Antibody Fv against a FAS1 Domain: Worked Problems in Interface Design

The target is a FAS1 domain-containing protein from Rubrivirga, and the binder is an antibody Fv. Structures and binding effects alike come from computation, with scores assigned to modelled interfaces; nothing here was measured. Residues are numbered sequentially along each chain shown.

Target sequence: MTQPELSTLVAAVQRADLVSALNGPGPYTVFAPIDPAWTMDLGEIDDDQLADVLTYHVVEGDYRSTELTDGMTLETLNGEELTIQTLQNRDPMMKVDDADIVYADIESSNGRVHLINLVLDPTRGSGAQ
Starting design, heavy and light variable domains: VH: EVQLQQSGAELVRAGSSVKMSCKASGYTFTDFNMNWVKQRPGQGLEWIGYIDPDDGETKYNEKFKGKTTLTVDKSSSTAYMQLRSLTSEDSAVYFCARALGVVNPGILGYWGQGTTLTVSS VL: DIQMTQTTSSLSASLGDRVTISCRASQDILARLNWYQQKPDGTVKLLIYYASLLHSGVPSRFSGSGSGTDYSLTISNLEQEDIATYFCQQGEDEPFTFGGGTKLEIK

Computed backbone of the complex, before any changes:
Amino acid sequence: MTQPELSTLVAAVQRADLVSALNGPGPYTVFAPIDPAWTMDLGEIDDDQLADVLTYHVVEGDYRSTELTDGMTLETLNGEELTIQTLQNRDPMMKVDDADIVYADIESSNGRVHLINLVLDPTRGSGAQ
Amino acid sequence: EVQLQQSGAELVRAGSSVKMSCKASGYTFTDFNMNWVKQRPGQGLEWIGYIDPDDGETKYNEKFKGKTTLTVDKSSSTAYMQLRSLTSEDSAVYFCARALGVVNPGILGYWGQGTTLTVSS
Amino acid sequence: DIQMTQTTSSLSASLGDRVTISCRASQDILARLNWYQQKPDGTVKLLIYYASLLHSGVPSRFSGSGSGTDYSLTISNLEQEDIATYFCQQGEDEPFTFGGGTKLEIK
């Protein structure tokens, strides 16, 4: 189950001590940032903050890309909600929050993985402006 | 493994129509868009459009909209492209190409071998 | 329509070389850039999608980079089987246009 483009995500999950939680019975749907998506300095966030970020990428349930519709919201393990958007005349044609879903529907033993181009921010949609 | 088998070379008269086929195997035909691409000799590639085989919905490059009709036959897992009112400008190799994934309708992940069309005057 | 330009129509290189092929878009395409390889026998394969992601089964000596309007395909350690024509394609707006191609030859 090795995805070489996800090496940063794997290291982050290990650092945040989330391996056992994400290997649970599921099913889980993971919006997985590819390695180029990691523009932040991981040395500047502590393990609890990293866990909050990582659990924002995980939804209970097996959500195929065909079940993700424009405007749909999904509650994450973090407790905050993700929003799905579809795009016209473009490829990739779907976003989660601000991220493009660059490739979808990678099956795993306990769920499904969708690759995204940005690390999702759990404080973005819930923060007062 | 994904395979796209295209119909054989065509030699046709100007003014006529032609319909070429692209038979898919190794995946669920209705799950992914089928794209078509034109390549004239020594030239670049032109995107013609795609069809969603599940509902028959099409998207066309405007340049080809009056020239082409894209269809599918779900029961045989076959996509078709019809070209009408043929001229010498339609002489080219035509490829079918399956979308990379569900969210990638125009990224051409898997290609057929091409069908050569020659239009004689 | 978004115009894709590959200014180098052909180039020659030696086995083992590092080769870079350039592609420029007429507007920002936000990394929606794909690379295809067409072998001399006419067969076509996807190499790279979304500027930098390798398609399944593509050798790691291929890499993609770029942003905005300027993108590159790099082949490290050129091999005989890399003789082909390389095309870029944008996915930002339909119609999904291609560059004119860069033919790569081995000296």
């Amino acid at each position: 189950m090795t995805q070489p483009e996800l090496s940063t995500l794997v290291a982050a999950v290990q650092r945040a001590d989330l391996v056992s939680a994400l290997n649970g019975p599921g099913p889980y749907t993971v919006f997985a940032p590819i390695d180029p998506a990691w523009t932040m300095d991981l040395g500047e966030i502590d393990d609890d903050q990293l866990a909050d970020v990582l659990t924002y990428h995980v939804v209970e349930g097996d959500y195929r890309s065909t079940e993700l519709t424009d405007g749909m919201t999904l509650e994450t393990l973090n407790g905050e909600e993700l929003t799905i958007q579809t795009l016209q005349n473009r490829d990739p044609m779907m976003k989660v929050d601000d991220a493009d879903i660059v490739y979808a529907d990678i099956e795993s033993s306990n769920g499904r993985v969708h690759l995204i181009n940005l690390v999702l921010d759990p404080t973005r949609g819930s923060g007062a402006q | 493994e994904v395979q796209l088998q295209q119909s054989g070379a065509e030699l046709v008269r100007a003014g006529s129509s032609v319909k070429m086929s692209c038979k898919a195997s190794g995946y669920t035909f209705t799950d992914f868009n089928m794209n078509w691409v034109k390549q004239r000799p020594g030239q670049g590639l032109e995107w013609i459009g795609y069809i969603d085989p599940d509902d028959g919905e099409t998207k066309y490059n405007e340049k080809f909209k009056g020239k082409t009709t894209l269809t599918v036959d779900k029961s045989s897992s076959t996509a078709y492209m019809q070209l009408r009112s043929l001229t010498s400008e339609d002489s080219a190799v035509y490829f079918c190409a399956r979308a990379l994934g569900v969210v990638n309708p125009g990224i051409l992940g898997y290609w057929g071998q091409g069908t050569t069309l020659t239009v004689s005057s | 329509d978004i115009q894709m330009t590959q200014t180098t129509s052909s180039l020659s290189a030696s086995l083992g070389d590092r080769v870079t092929i350039s592609c420029r878009a007429s507007q920002d395409i936000l990394a929606r850039l794909n690379w295809y390889q067409q072998k001399p026998d006419g067969t076509v394969k996807l190499l790279i999608y979304y500027a930098s992601l390798l398609h399944s089964g593509v050798p790691s000596r291929f890499s993609g980079s770029g942003s905005g309007t300027d993108y590159s395909l790099t082949i490290s350690n050129l091999e005989q089987e890399d003789i082909a024509t390389y095309f870029c394609q944008q996915g930002e707006d339909e119609p999904f246009t291609f560059g004119g191609g860069t033919k790569l030859e081995i000296k």

In the starting model, the heavy chain's third CDR loop lies against target strand residues Met93, Met94 and Tyr103. Heavy-chain Val103 pairs backbone to backbone with target Met93, and heavy-chain Gly106 and Ile107 reach target Asp91 through their backbones. The light chain covers the neighbouring loop, target Asn89 to Pro92. Its Arg32 forms a salt bridge with target Asp100, its Glu92 another with target Arg90, and its Tyr50 hydrogen-bonds to target Asp100 and Asn117. Each problem below applies changes to the working design, the best found so far.

1. Problem: What happens when the light chain takes Y50W/E92R/E94I, one change in CDR-L2 and two in CDR-L3?
Solution: Predicted binding is greatly reduced, so the working design stands. Tyr50 had hydrogen bonds to target Asp100 and Asn117; Trp50 only packs, on Asp100 and Val102. Glu92 had a salt bridge with target Arg90, where Arg92 now sets like charge beside like. Ile94 loses the backbone pairing with target Asn89. The charge reversal probably hurts, but the three changes cannot be separated.

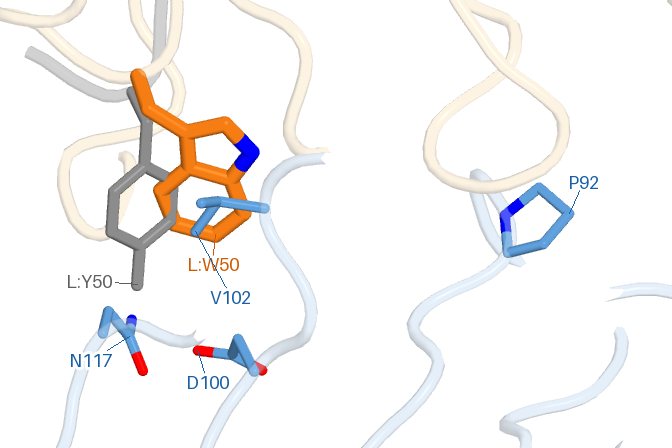
Light-chain Y50W, with the old side chain gray, the new one orange, and target Pro92, Asp100, Val102 and Asn117 blue. Dashes in these pictures mark polar contacts in a single prediction; the text counts only contacts that most of the models share.

2. Problem: How does the starting design respond to heavy-chain N104S with light-chain R32M/Y50V?
Solution: This variant is expected to reduce affinity severely, and it is set aside. Arg32, in CDR-L1, loses its salt bridge with target Asp100 when it becomes Met, which packs on Val102 instead. Val50 keeps neither of Tyr50's hydrogen bonds and touches target Ile34. In CDR-H3, Ser104 gives up a side-chain hydrogen bond to the backbone of target Val102. The whole pose shifts as well. Uncharged Met cannot replace Arg opposite an acid, a likely part of the loss.

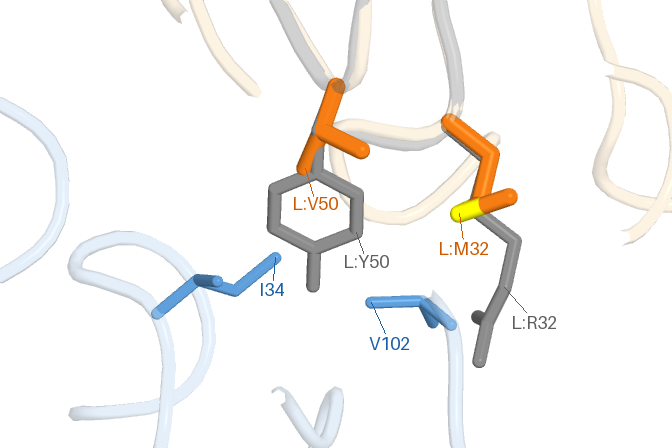
Light-chain R32M and Y50V, the old binder laid onto the new pose, with target Ile34 and Val102.

3. Problem: Still from the starting design, what do heavy-chain G101N/V102Y do in CDR-H3?
Solution: Predicted binding is improved, and both changes enter the working design. Gly101 had no steady contact with the target; Asn101 packs on target Tyr103 and Ala104, and its side chain hydrogen-bonds to the backbone of Ala104. Tyr102 keeps Val102's packing on target Ser65 and Thr66 and adds Met93. Nearby, heavy-chain Asn104 gains a hydrogen bond to target Asp91. A polar amide beside exposed backbone plausibly helps, though the pair was tested together.

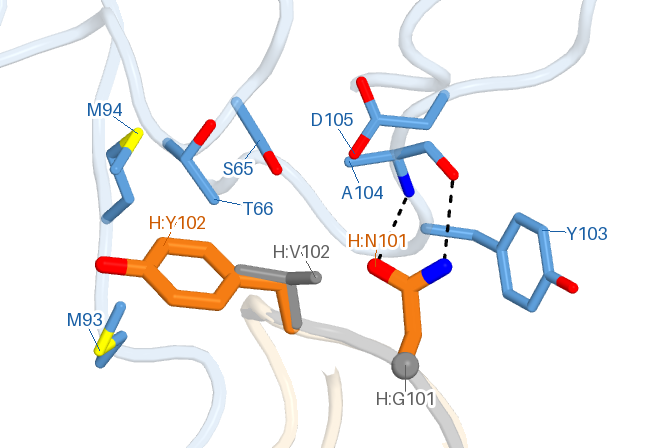
Heavy-chain G101N and V102Y, with target Ser65, Thr66, Met93, Met94, Tyr103, Ala104 and Asp105.

4. Problem: The working design now carries Asn101 and Tyr102. What follows from heavy-chain L100M/N101K?
Solution: A large loss is predicted, and neither change is kept. Leu100 had packed on target Tyr103, and Asn101 had held Tyr103 and Ala104. For the variant, the model settles on no trustworthy placement, so its new contacts cannot be read and the cause stays open.

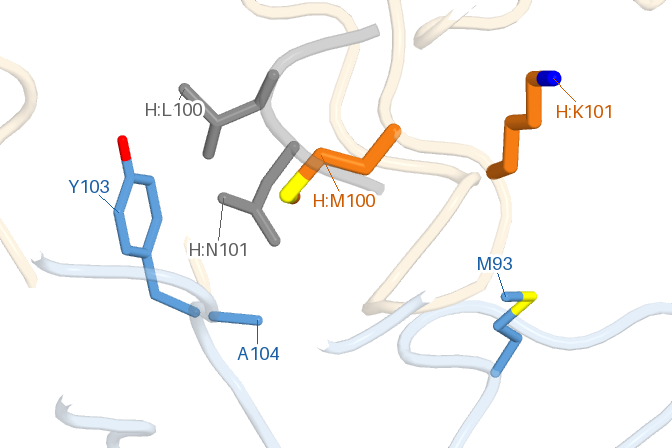
Heavy-chain L100M and N101K, the variant laid onto the earlier design's pose, with target Met93, Tyr103 and Ala104.

5. Problem: What is the effect of light-chain E92D/E94L, two changes in CDR-L3?
Solution: Predicted binding is essentially unchanged, and the working design stays as it was. Asp92 is one carbon shorter than Glu92 and loses the salt bridge with target Arg90, grazing only Asn89 and Arg90. Leu94 keeps both the backbone pairing and the packing that Glu94 had with target Asn89. Elsewhere, heavy-chain Lys59 gains a hydrogen bond to target Gln88, which may offset some of the loss.

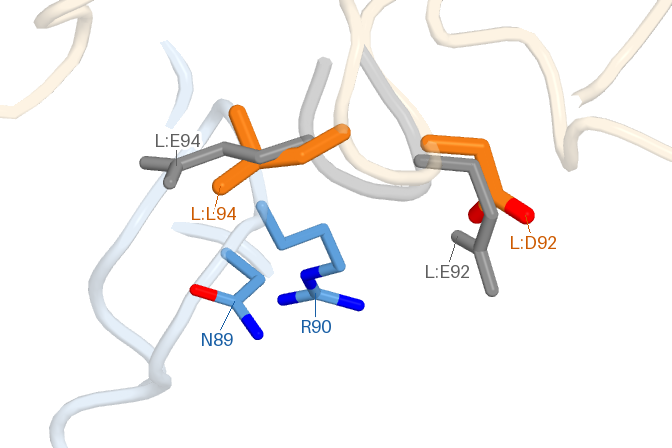
Light-chain E92D and E94L, with target Asn89 and Arg90.

6. Problem: Glu92 is back in place. How does light-chain G91T/E94L fare in CDR-L3?
Solution: The variant is expected to enhance affinity, and both changes are carried forward. Gly91 paired with target Asp91 through backbone alone. Thr91 keeps that pairing, packs on Asp91, and adds a side-chain hydrogen bond to its backbone. Leu94 still packs on target Asn89 but loses the backbone pairing there. The small hydroxyl side chain gives a reasonable explanation for the gain, although no variant isolates it.

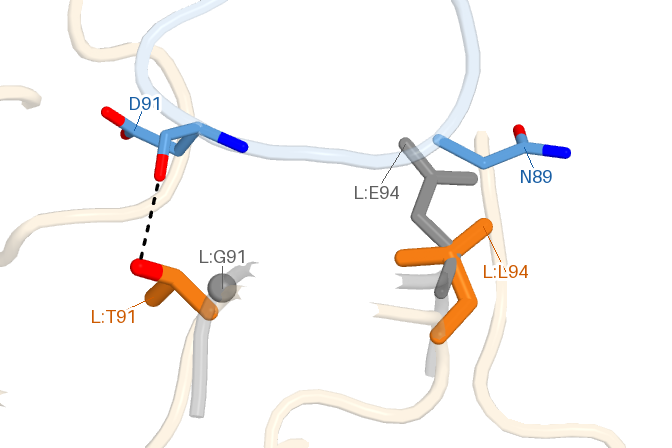
Light-chain G91T and E94L, with target Asn89 and Asp91.

7. Problem: What do heavy-chain N101K and light-chain F96Y do together?
Solution: Together they greatly reduce predicted binding, and the working design is retained. Lys101 loses Asn101's contacts with target Tyr103 and Ala104 and only grazes Pro92. In CDR-L3, Phe96 had packed on target Asn89 and Arg90; Tyr96 instead packs on and hydrogen-bonds to Asp91. The pose shifts, and heavy-chain Lys59 loses its bond to Asn89. The new polar contact evidently does not make up for the rest.

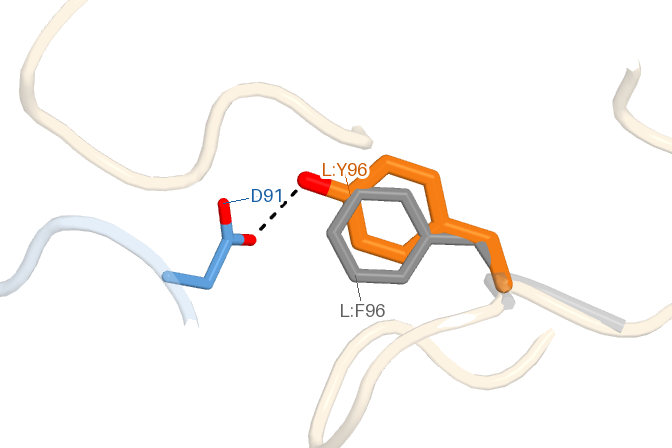
Light-chain F96Y, the old binder laid onto the new pose, with target Asp91.

8. Problem: How is binding affected by heavy-chain N101V and light-chain Y50I?
Solution: Much weaker binding is predicted, so both changes are dropped. Val101 still packs on target Tyr103 but loses Ala104 and the hydrogen bond to its backbone. Ile50 packs on target Val102 without Tyr50's hydrogen bonds to Asp100 and Asn117. Both replacements are purely hydrocarbon where the old side chains were polar, which fits the loss. The pose also moves.

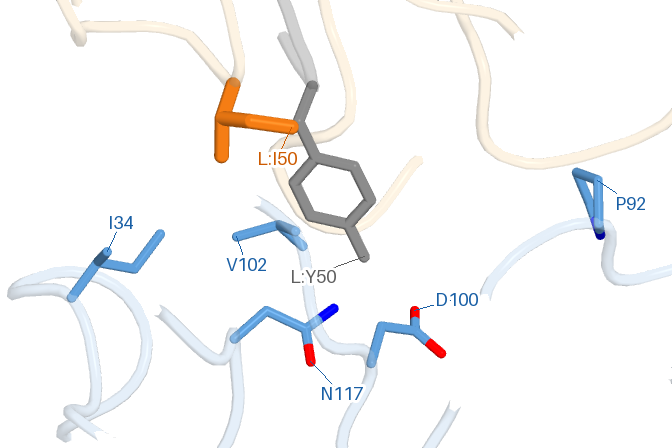
Light-chain Y50I, with target Ile34, Pro92, Asp100, Val102 and Asn117.

9. Problem: Both changes here face target Asp91: heavy-chain I107N and light-chain T91R. What is the result?
Solution: Affinity is expected to fall sharply, and the working design is unaltered. Arg91 gains a salt bridge with target Asp91 and keeps the backbone pairing, but loses Thr91's side-chain hydrogen bond to the Asp91 backbone. Asn107 keeps Ile107's backbone hydrogen bond to Asp91 without its packing. These contacts do not fully account for so large a drop; the bulk of Arg may be a burden.

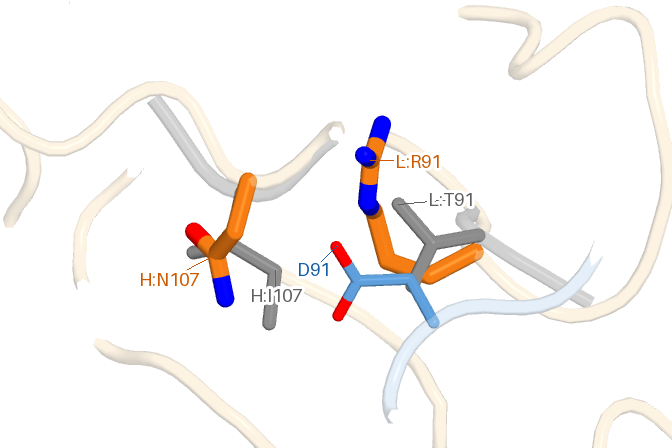
Light-chain T91R and heavy-chain I107N, with target Asp91.

10. Problem: What comes of heavy-chain P105I with light-chain R32S?
Solution: Predicted binding is reduced by a wide margin, and neither change is adopted. Ile105 keeps Pro105's packing on target Asp91 and Met93 and even adds a backbone hydrogen bond to Asp91. Ser32, by contrast, gives up Arg32's salt bridge with target Asp100 and its packing on Pro92. Losing the positive charge is the likelier cause, though heavy-chain Val103 also loses packing on target Tyr103 and Ala104.

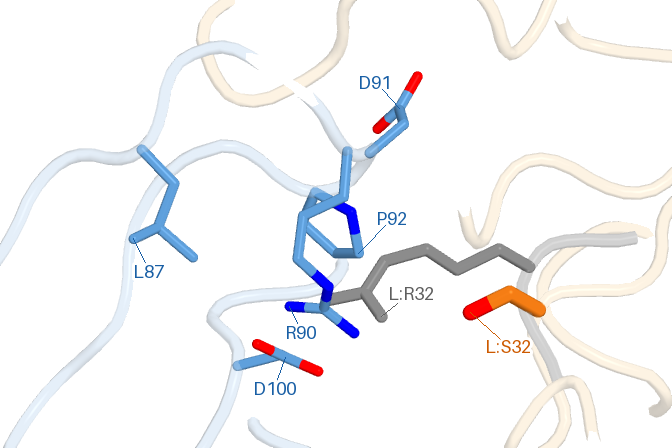
Light-chain R32S, with target Leu87, Arg90, Asp91, Pro92 and Asp100.

11. Problem: What do heavy-chain N101L/V103M do in the middle of CDR-H3?
Solution: The prediction is a severe loss, and the working design remains. Val103 had paired with the backbone of target Met93 and packed on Met94, Ile101, Tyr103 and Ala104, beside Asn101's own contacts. The variant's modelled placement is too uncertain to show what replaces them, so no reason can be read from contacts.

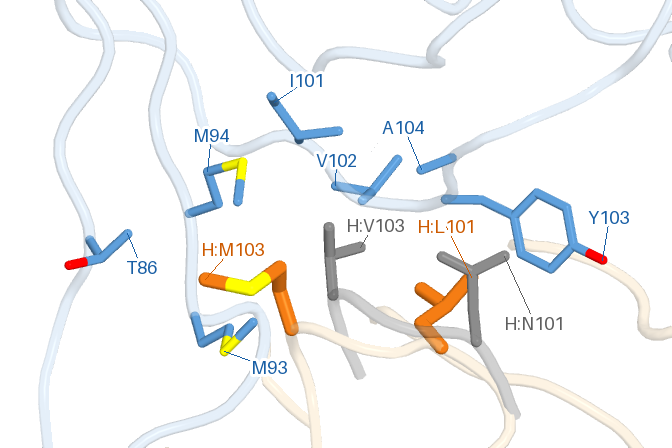
Heavy-chain N101L and V103M, the variant laid onto the earlier design's pose, with target Thr86, Met93, Met94, Ile101, Val102, Tyr103 and Ala104.

12. Problem: How does the working design take heavy-chain N101M with light-chain F96R?
Solution: Poorly, by a large predicted margin, and both changes are discarded. Met101 keeps the packing on target Tyr103 and Ala104 but not the hydrogen bond. Arg96 gains a salt bridge with target Asp91 and a side-chain hydrogen bond to the backbone of Asn89, yet it also sits against target Arg90, a like charge that may cost it. Heavy-chain Lys59 loses its bond to Asn89.

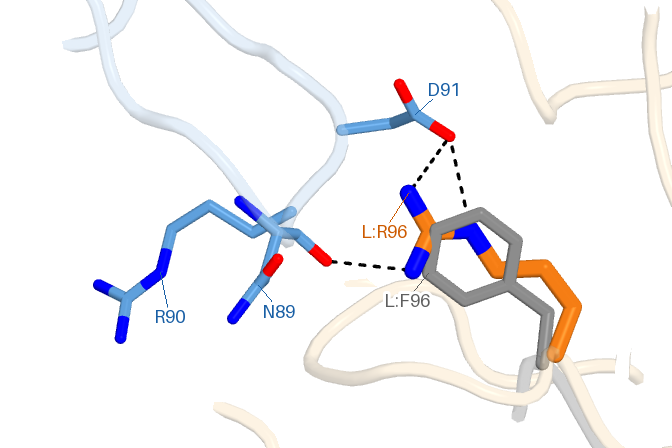
Light-chain F96R, with target Asn89, Arg90 and Asp91.

13. Problem: What is the effect of three changes in CDR-H3, heavy-chain Y102P/N104L/I107T?
Solution: Predicted binding is improved, and all three join the working design. Pro102 makes only slight contact where Tyr102 had packed on target Ser65, Thr66 and Met93. Leu104 trades Asn104's hydrogen bonds, to Asp91 and the Val102 backbone, for packing on Asp91 and Pro92. Thr107 keeps the backbone hydrogen bond to target Asp91 and adds another. That polar match to an acid may contribute, but the gain belongs to the trio.

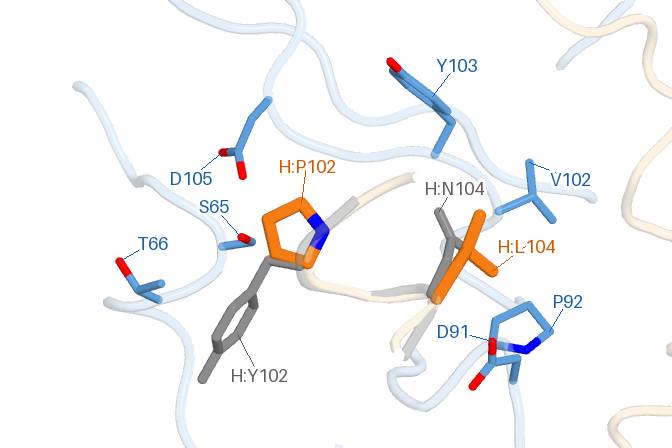
Heavy-chain Y102P and N104L, with target Ser65, Thr66, Asp91, Pro92, Val102, Tyr103 and Asp105.

14. Problem: With Thr107 now in place, what do heavy-chain N101V/T107Y do?
Solution: They are expected to reduce affinity greatly, and the working design is kept. Val101 still packs on target Tyr103 and Ala104 but lacks the hydrogen bond. Tyr107 loses both of Thr107's hydrogen bonds to target Asp91 and merely brushes Val102. The pose shifts, and heavy-chain Val103 loses its backbone pairing with Met93. Tyr is much larger than Thr, so crowding is a plausible cause.

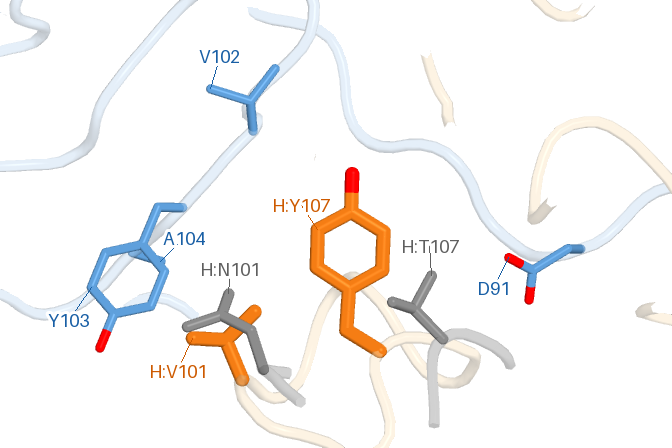
Heavy-chain N101V and T107Y, with target Asp91, Val102, Tyr103 and Ala104.

15. Problem: What results from heavy-chain P105E with light-chain Y50L/F96M?
Solution: Predicted binding is reduced, and none of the three is kept. Glu105 gains a backbone hydrogen bond to target Asp91 but brings negative charge near that acid. Leu50 packs on target Pro92 and Val102 without Tyr50's hydrogen bonds, and Met96 loses Phe96's packing on Asn89 and Arg90. Light-chain Arg32 also loses its salt bridge with Asp100. The missing polar contacts probably matter, but the shares are unknown.

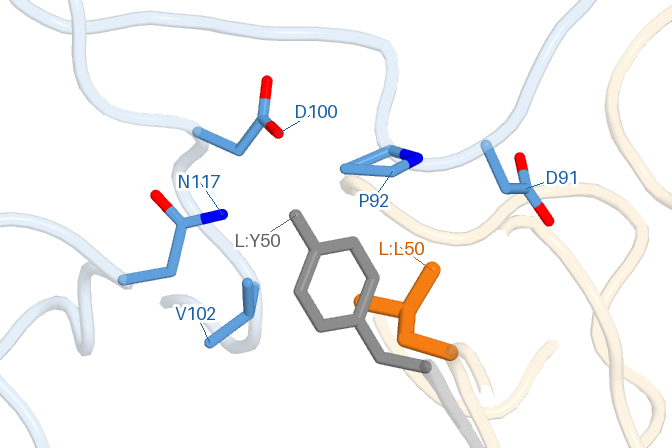
Light-chain Y50L, with target Asp91, Pro92, Asp100, Val102 and Asn117.

16. Problem: What do heavy-chain N101G/P102V do?
Solution: The pair lowers predicted affinity, and the working design stands. Gly101 has no side chain to replace Asn101's packing on target Tyr103 and Ala104 or its hydrogen bond, and makes no steady contact. Val102 packs on target Ser65 and Thr66, more than Pro102 managed. That added packing seems not to repay what Asn101 supplied.

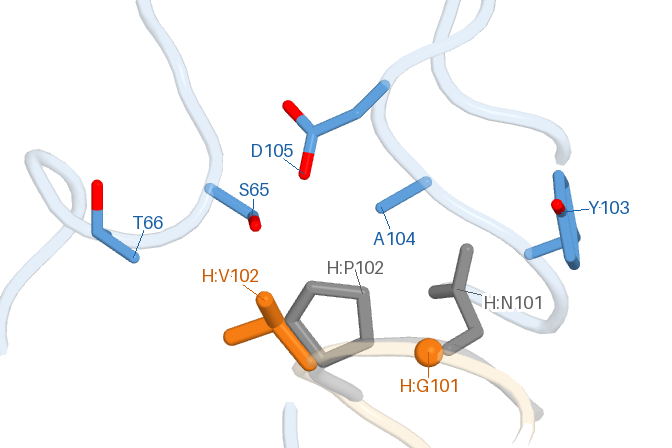
Heavy-chain N101G and P102V, with target Ser65, Thr66, Tyr103, Ala104 and Asp105.

The best design overall is the one reached in problem 13. It carries heavy-chain G101N/V102P/N104L/I107T and light-chain G91T/E94L, and its predicted binding is far better than the starting design's.

Final design, heavy and light variable domains: VH: EVQLQQSGAELVRAGSSVKMSCKASGYTFTDFNMNWVKQRPGQGLEWIGYIDPDDGETKYNEKFKGKTTLTVDKSSSTAYMQLRSLTSEDSAVYFCARALNPVLPGTLGYWGQGTTLTVSS VL: DIQMTQTTSSLSASLGDRVTISCRASQDILARLNWYQQKPDGTVKLLIYYASLLHSGVPSRFSGSGSGTDYSLTISNLEQEDIATYFCQQTEDLPFTFGGGTKLEIK

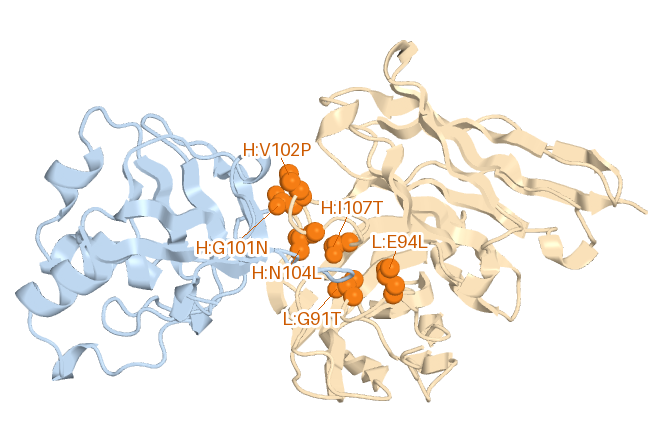
The whole final complex, target pale blue and binder pale orange, with side chains that differ from the start as orange spheres.

What does this target want from a binder? The predictions favor a close fit around target Asp91, with polar anchors on either side. At light-chain 50 they favor Tyr: Trp, Val, Ile and Leu all lost its hydrogen bonds to Asp100 and Asn117, and every variant carrying one fell. At light-chain 32 they favor Arg, whose positive charge meets Asp100; Met and Ser both came with losses. At heavy-chain 101 they favor Asn, since Lys, Val, Leu, Met and Gly all appeared in weaker variants. Light-chain 96 seems to want Phe, packed on Asn89 and Arg90, over Tyr, Arg or Met.

Facing Asp91, small Thr does well at light-chain 91 and heavy-chain 107, while larger Arg and Tyr, respectively, do not. Extra positive charge aimed at Asp91 brought no gain, even when a salt bridge formed. Near Arg90, a positive side chain is best avoided: E92R fell, whereas E92D, tested with E94L, was neutral. Leu suits light-chain 94 and, within its trio, heavy-chain 104. Heavy-chain Pro105 and Val103 are best left alone, on thinner evidence. Nearly all of these changes were tested in company, so each preference is a lead to test singly, not a settled rule.